# Editing a helical minibinder against Entamoeba proteasome assembly chaperone 3

This site on Entamoeba proteasome assembly chaperone 3 posed a mixed chemical problem: hydrophobic side chains on β-strands lay among amides and charged groups. A binder had to cover the nonpolar surface without stripping the polar groups of water and leaving them unpartnered.

Target sequence: MEVKYQQIKHLNKKYLIQMIILEKEIIVVIQYKNSNELNGLSLSQKTVEQLPSTTQLYGDVLDSESQSLSQLFSMKLKKRVTVSCNVTFDMFDDSKAFVSSQILQFLS

Starting 65-residue minibinder: NEFENIIKSILEIWKASVIHVPKSERDKIEEGVKEIAESILEEADEEDKKIVEEALEEFIEVLKQ

Co-folded model of the target and the binder:
């Protein structure tokens, strides 16, 4: 079992990334620095199909950042990945791509 | 202990949020968090197991408020 804690700054926003790396799965918690909100929690598992199987454990159906990131990470890492994403990425900038790329690098 | 700091940080975030969740939705959260905790406990050493078990117990107490 390995744990990682990283702070990321991008476009004047500060993120805290908390990662628990287990043999069979990975848990990722993403939040703004100084935020204490739980907005989403989703789990994805790679299947024999092209898209991972995804279960939303908590959050608004329309608040899909935890779902999409768990799918991305599960596909890239070929593991069961649970994501609690408690930030909202602007779809008109590269924040989601930047933060997700950094997390994948930390997990490699 | 870095693991203890991470677990406590996650616990404080989730505790602060779940008090705003309707009681009818809390069973899903409890089931999901227990499943996550069980996965961690399968791989944790004895010291880390105590940290996770204590955090889970605190979280479940908050869910029942």
């Amino acid at each position: 079992m390995e744990v990682k804690y990283q702070q990321i700054k991008h476009l004047n926003k500060k993120y805290l990334i908390q990662m628990i790396i287990l043999e069979k799965e990975i848990i990722v918690v993403i939040q703004y620095k100084n935020s204490n909100e739980l907005n989403g929690l989703s789990l994805s598992q790679k299947t024999v199909e092209q898209l991972p199987s995804t279960t939303q454990l908590y959050g608004d159906v329309l608040d899909s950042e935890s779902q999409s990131l768990s799918q991305l990470f599960s596909m890239k890492l070929k593991k069961r990945v649970t994501v609690s994403c408690n930030v909202t990425f602007d779809m008109f900038d590269d924040s989601k791509a930047f933060v997700s790329s950094q997390i994948l690098q930390f997990l490699s | 202990n870095e693991f203890e700091n991470i677990i406590k940080s996650i616990l404080e975030i989730w505790k602060a949020s779940v008090i705003h969740v309707p009681k009818s939705e809390r069973d899903k959260i409890e089931e999901g968090v227990k499943e996550i905790a069980e996965s961690i406990l399968e791989e944790a050493d004895e010291e880390d197991k105590k940290i996770v078990e204590e955090a889970l117990e605190e979280f479940i107490e908050v869910l029942k408020q």

All structures and outcomes here were predicted by computation, and none was measured. The starting binder engaged the site mainly through helices 1 and 2. Each mutant was compared with the baseline, meaning the best design up to that point. Residues belong to the binder unless marked as the target's.

## K28R + L41M

K28R + L41M performed on a par with the baseline in silico and was not kept. In helix 2, Lys28 had only grazed target Leu57, whereas Arg28 rested against it and hydrogen-bonded to the backbone of target Gln56. These contacts brought no evident benefit, and position 41 made no lasting contact as either residue.

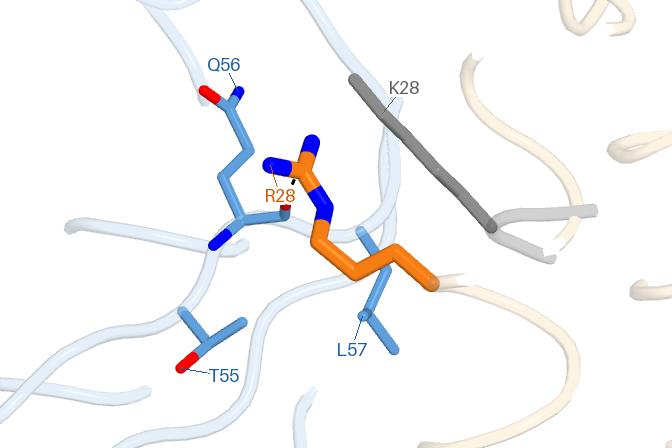
K28R near target Gln56 and Leu57, with the old side chain gray, the new one orange and the target's residues blue. Dashes in these pictures mark polar contacts in a single prediction; some don't hold up in repeat predictions, and the text doesn't count them.

## S17P + S39E + I40L

S17P + S39E + I40L underperformed in silico and could not be placed reliably on the target. Ser17, in helix 1, had hydrogen-bonded to the backbone of target Asn36 and Leu38, Ser39 had bonded to target Glu25, and Ile40 had touched target Ile27. Proline may have distorted the helix, or Glu39 may have repelled target Glu25.

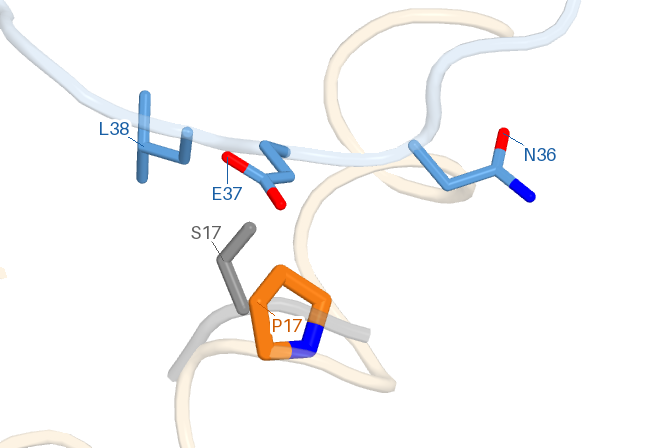
S17P overlaid on the baseline pose, beside target Asn36, Glu37 and Leu38.

## S17D + E35V + D48P

The mutant S17D + E35V + D48P also underperformed, with no dependable binding mode predicted. Asp17 would have brought negative charge close to target Glu37, and Val35 could not retain the salt bridge from Glu35 to target Arg80. Pro48 replaced a helix 3 aspartate that had touched target Met1. Any of these could have contributed.

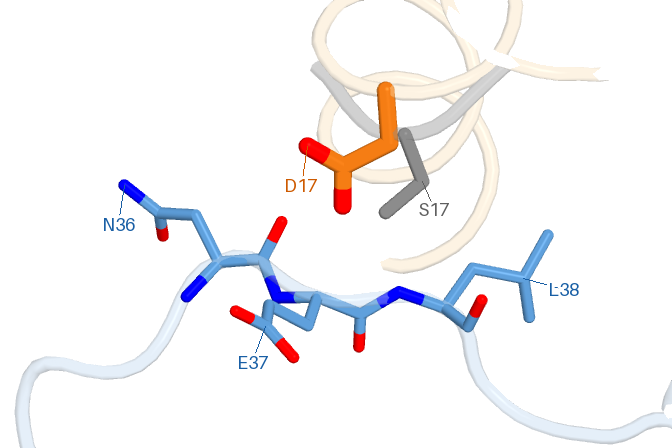
S17D superimposed on the baseline pose, with target Asn36, Glu37 and Leu38.

## I13T + I29L

I13T + I29L outperformed the starting design in silico and became the baseline. Ile13 had lain against target Gln31 and Asn36, while the smaller, more polar Thr13 touched only the latter. Leu29 kept the contact with target Tyr58 and added target Leu38, and Ile10 now reached target Gln18. Threonine may have better suited the surrounding amides, or leucine the hydrophobic patch.

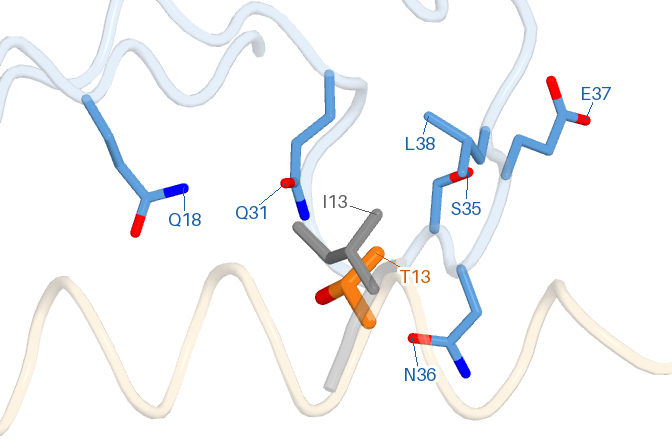
I13T among target Gln18, Gln31, Asn36 and Leu38.

## I7F + S39D + D48M

With I7F + S39D + D48M, the design underperformed the new baseline. Asp39 gained a salt bridge to target Arg80, but traded serine's hydrogen bond to target Glu25 for a close approach of like charges, a plausible cost. Phe7 only brushed target Ile20, as isoleucine had, and Met48 loosened the contact with target Met1. Ile6 newly touched target Tyr5.

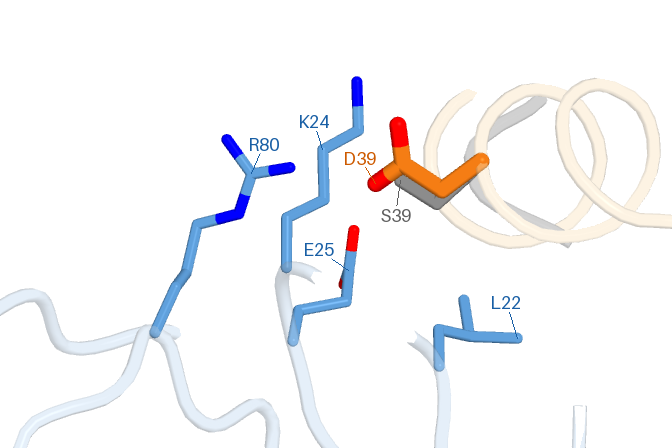
S39D alongside target Glu25 and Arg80.

## E2F + E25R + E43R

E2F + E25R + E43R underperformed by a wide margin, and its predicted placement was unreliable. Despite its like charge, Glu43 had nestled against target Glu23 and Leu22, hydrogen-bonding to the backbone of target Glu23 and Lys24. Arginine probably could not replace it as a hydrogen-bond acceptor. However, Glu2 had contacted target Val3 and binder Glu25 had skimmed target Tyr58, so the cause was not isolated.

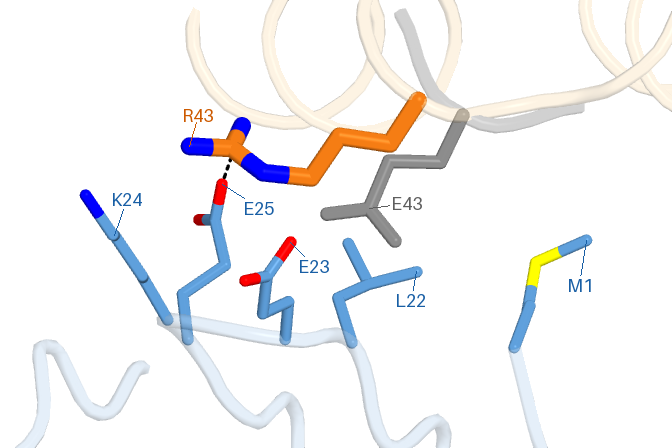
E43R beside target Leu22, Glu23 and Lys24.

## R26Y + K28R + L29M

The combination R26Y + K28R + L29M outperformed the baseline and was carried forward. Lys28 had leaned on target Leu57, whereas Arg28 hydrogen-bonded to the backbone of target Gly59. Flexible Met29 preserved the contacts with target Leu38 and Tyr58, although Val21 lost the latter. Position 26 had no persistent partner. Since K28R had appeared earlier without benefit, any contribution from it may have depended on its neighbours.

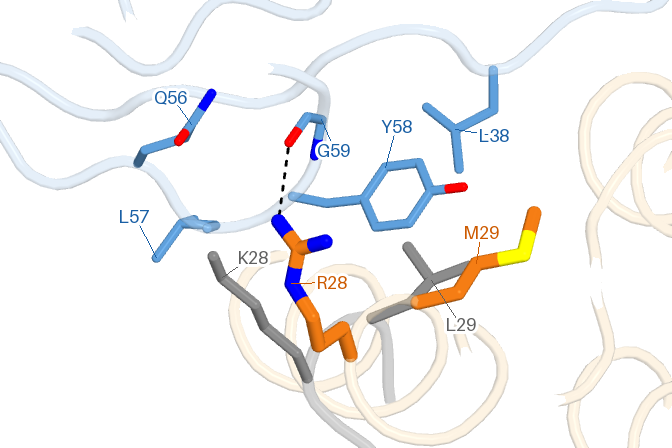
K28R and L29M with target Leu38, Leu57, Tyr58 and Gly59.

## S17A + I60V

S17A + I60V substantially underperformed in silico. In this baseline, Ser17 touched target Glu37 without its original hydrogen bonds. Ala17 kept that contact and added target Leu38, while position 60, in helix 3, stayed outside the interface. The contacts did not explain the loss, though the smaller valine might have weakened the binder's own packing.

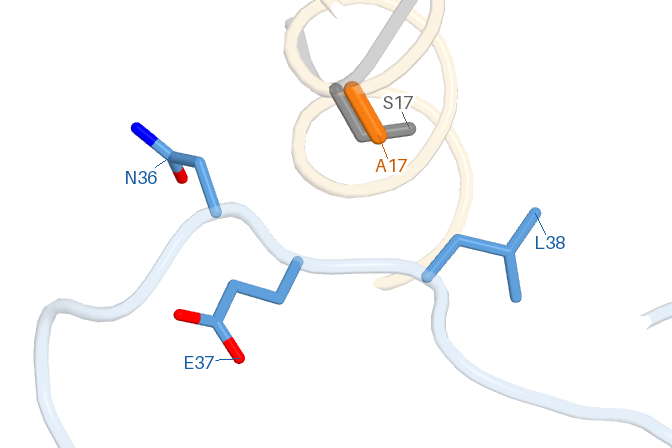
S17A next to target Asn36, Glu37 and Leu38.

## F3Y + S17L + M29V

F3Y + S17L + M29V underperformed heavily, yielding no trustworthy complex. Phe3 had covered target Met1, and tyrosine added a hydroxyl there. Leu17 may have been too bulky beside target Glu37, and Val29 too short to span target Leu38 and Tyr58 as methionine had.

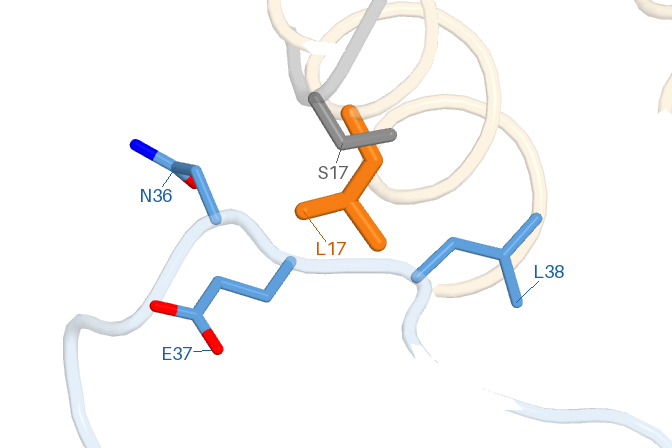
S17L laid over the baseline pose, near target Asn36, Glu37 and Leu38.

## T13N + H20R + A44K

The mutant T13N + H20R + A44K greatly underperformed, leaving its position on the target uncertain. Thr13 had rested on target Asn36, while His20 and Ala44 had only marginal contact with target Asn36 and Met1, respectively. Losing threonine's methyl group may have mattered, but these modest contacts offered no clear explanation.

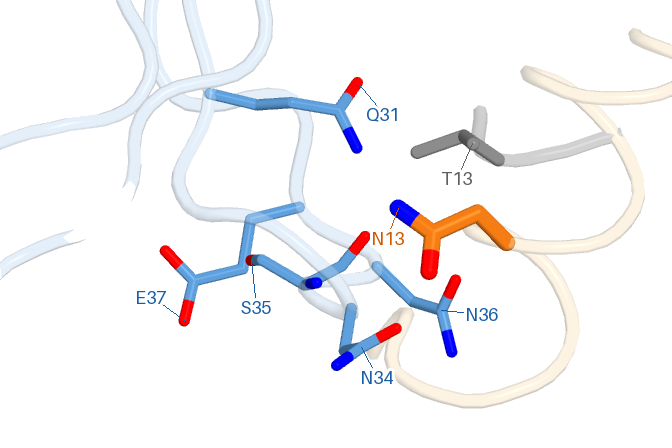
T13N mapped onto the baseline pose, with target Gln31 and Asn36.

## A16S + S39R

A16S + S39R roughly matched the baseline, which was retained. Ser16 touched target Asn36 as alanine had. Arg39 replaced the hydrogen bond to target Glu25 with a salt bridge and reached target Leu43, but also approached positively charged target Arg80. Attraction and repulsion may have cancelled. Elsewhere, Ile36 gained target Leu57 and Trp14 lost target Val29.

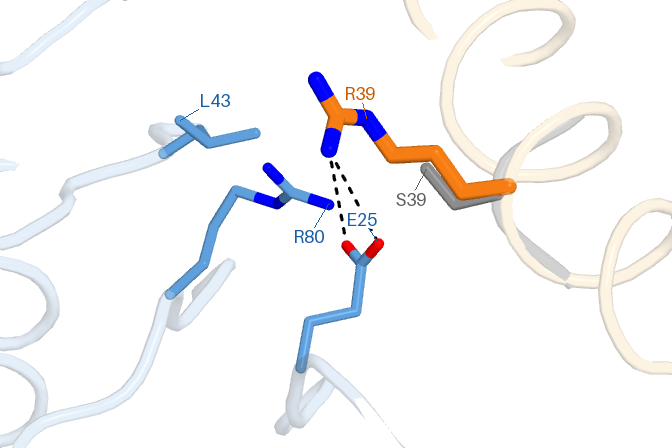
S39R among target Glu25, Leu43 and Arg80.

## W14F + M29L

W14F + M29L underperformed sharply in silico. Trp14, in helix 1, had bridged target Val29 and Leu38, but the smaller Phe14 reached only the latter. Glu35 lost target Leu57, although Thr13 gained a hydrogen bond to target Gln31 and Val21 regained target Tyr58. Because Leu29 kept methionine's partners and had served in an earlier baseline, losing the indole ring was the likelier cause.

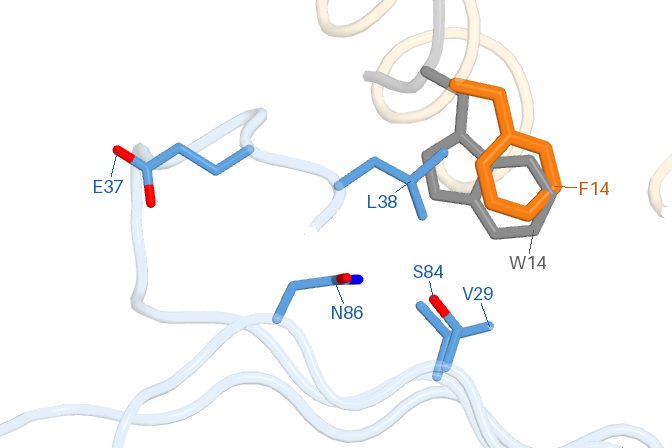
W14F beside target Val29 and Leu38.

## I10R + E35D

I10R + E35D underperformed by a large margin, with no settled docking geometry. Ile10 had sat against target Gln18 and Val29, where arginine would probably have buried a charge. Asp35 also shortened a side chain that had reached target Leu57, and aspartate generally supports helices less well than glutamate.

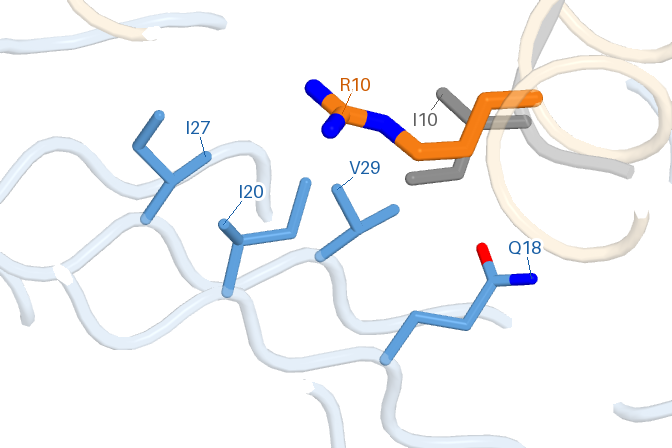
I10R overlaid on the baseline pose, with target Gln18, Ile20, Ile27 and Val29.

## I6V + V62A

I6V + V62A outperformed the baseline in silico and replaced it. Ile6, in helix 1, had contacted target Val3 and Tyr5, whereas Val6 kept only the former. Position 62, in helix 3, had no stable contact before or after. The contacts therefore did not account for the gain.

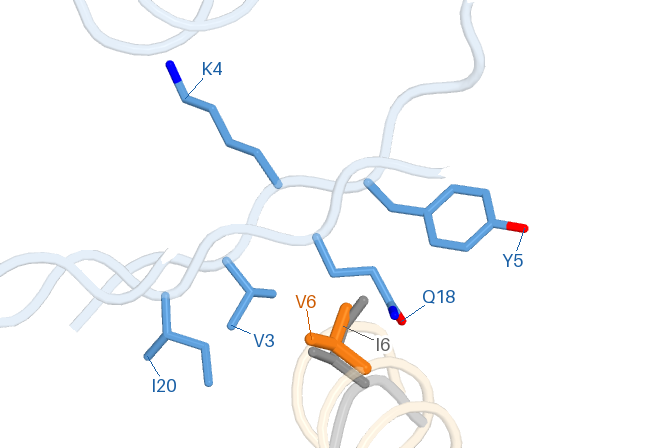
I6V near target Val3, Tyr5 and Ile20.

## F3L + I10H + R28A

F3L + I10H + R28A underperformed severely and could not be docked with confidence. Histidine put a polar ring where Ile10 had met target Gln18 and Val29, echoing the arginine edit there. Alanine also removed the Arg28 side chain that had lain on target Tyr58 and bonded to the backbone of target Gly59, while Leu3 replaced the aromatic ring beside target Met1.

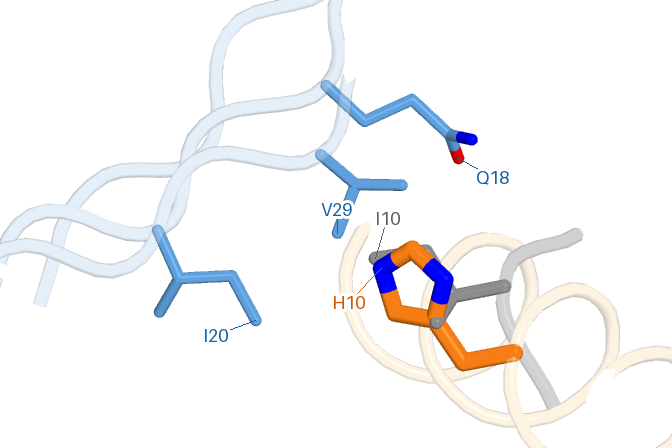
I10H superimposed on the baseline pose, beside target Gln18, Ile20 and Val29.

## S17A + G32A + D48N

S17A + G32A + D48N outperformed the baseline, and all three edits were kept. Gly32 had scarcely reached target Leu41 and Leu57, whereas Ala32 settled against the latter, possibly filling a gap while stabilising helix 2. Ala17 retained the contact with target Glu37, and Asn48, like aspartate, just grazed target Met1. Alanine was thus tolerated at position 17, suggesting that the earlier S17A + I60V loss arose from I60V or the sequence context.

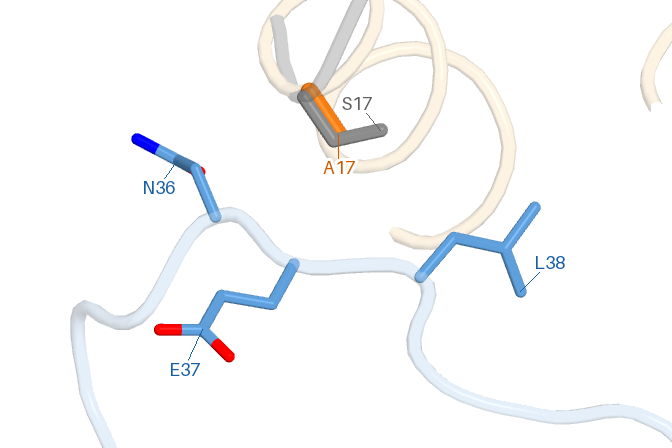
S17A with target Asn36, Glu37 and Leu38.

## The resulting design and the site's preferences

This last mutant was the best overall and far outperformed the starting design in silico, with a confidently predicted interface. It carried I6V + I13T + S17A + R26Y + K28R + I29M + G32A + D48N + V62A.

Final sequence: NEFENVIKSILETWKAAVIHVPKSEYDRMEEAVKEIAESILEEADEENKKIVEEALEEFIEALKQ

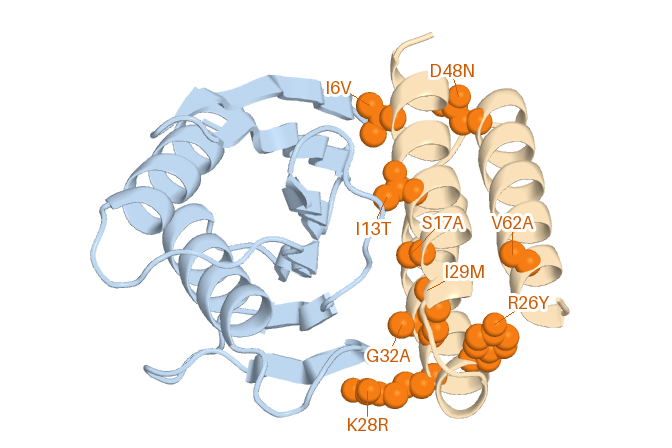
The final complex, with the target pale blue, the binder pale orange and side chains that differ from the start as orange spheres.

Because edits always came in groups, preferences at single positions remained inferences. The predictions favored a hydrophobic centre, with Ile10 and a large Trp14 over target Val29, Ile36 and Ile40 over target Ile27, and methionine or leucine at 29 against target Leu38 and Tyr58. Phe3 and Val6 covered the target's N-terminal segment. Small side chains suited positions 13 (threonine), 17 (serine or alanine) and 32 (alanine). Hydrogen bonds ran from Ser9 to target Gln18, and from Arg28 and Glu43 to the target backbone.

The predictions disfavored mutants with a polar or charged residue at 10, a smaller ring at 14, proline, aspartate or leucine at 17, an acid at 39, or a reversed charge at 43. New salt bridges at position 39, where the target presented both charges, came with no predicted advantage.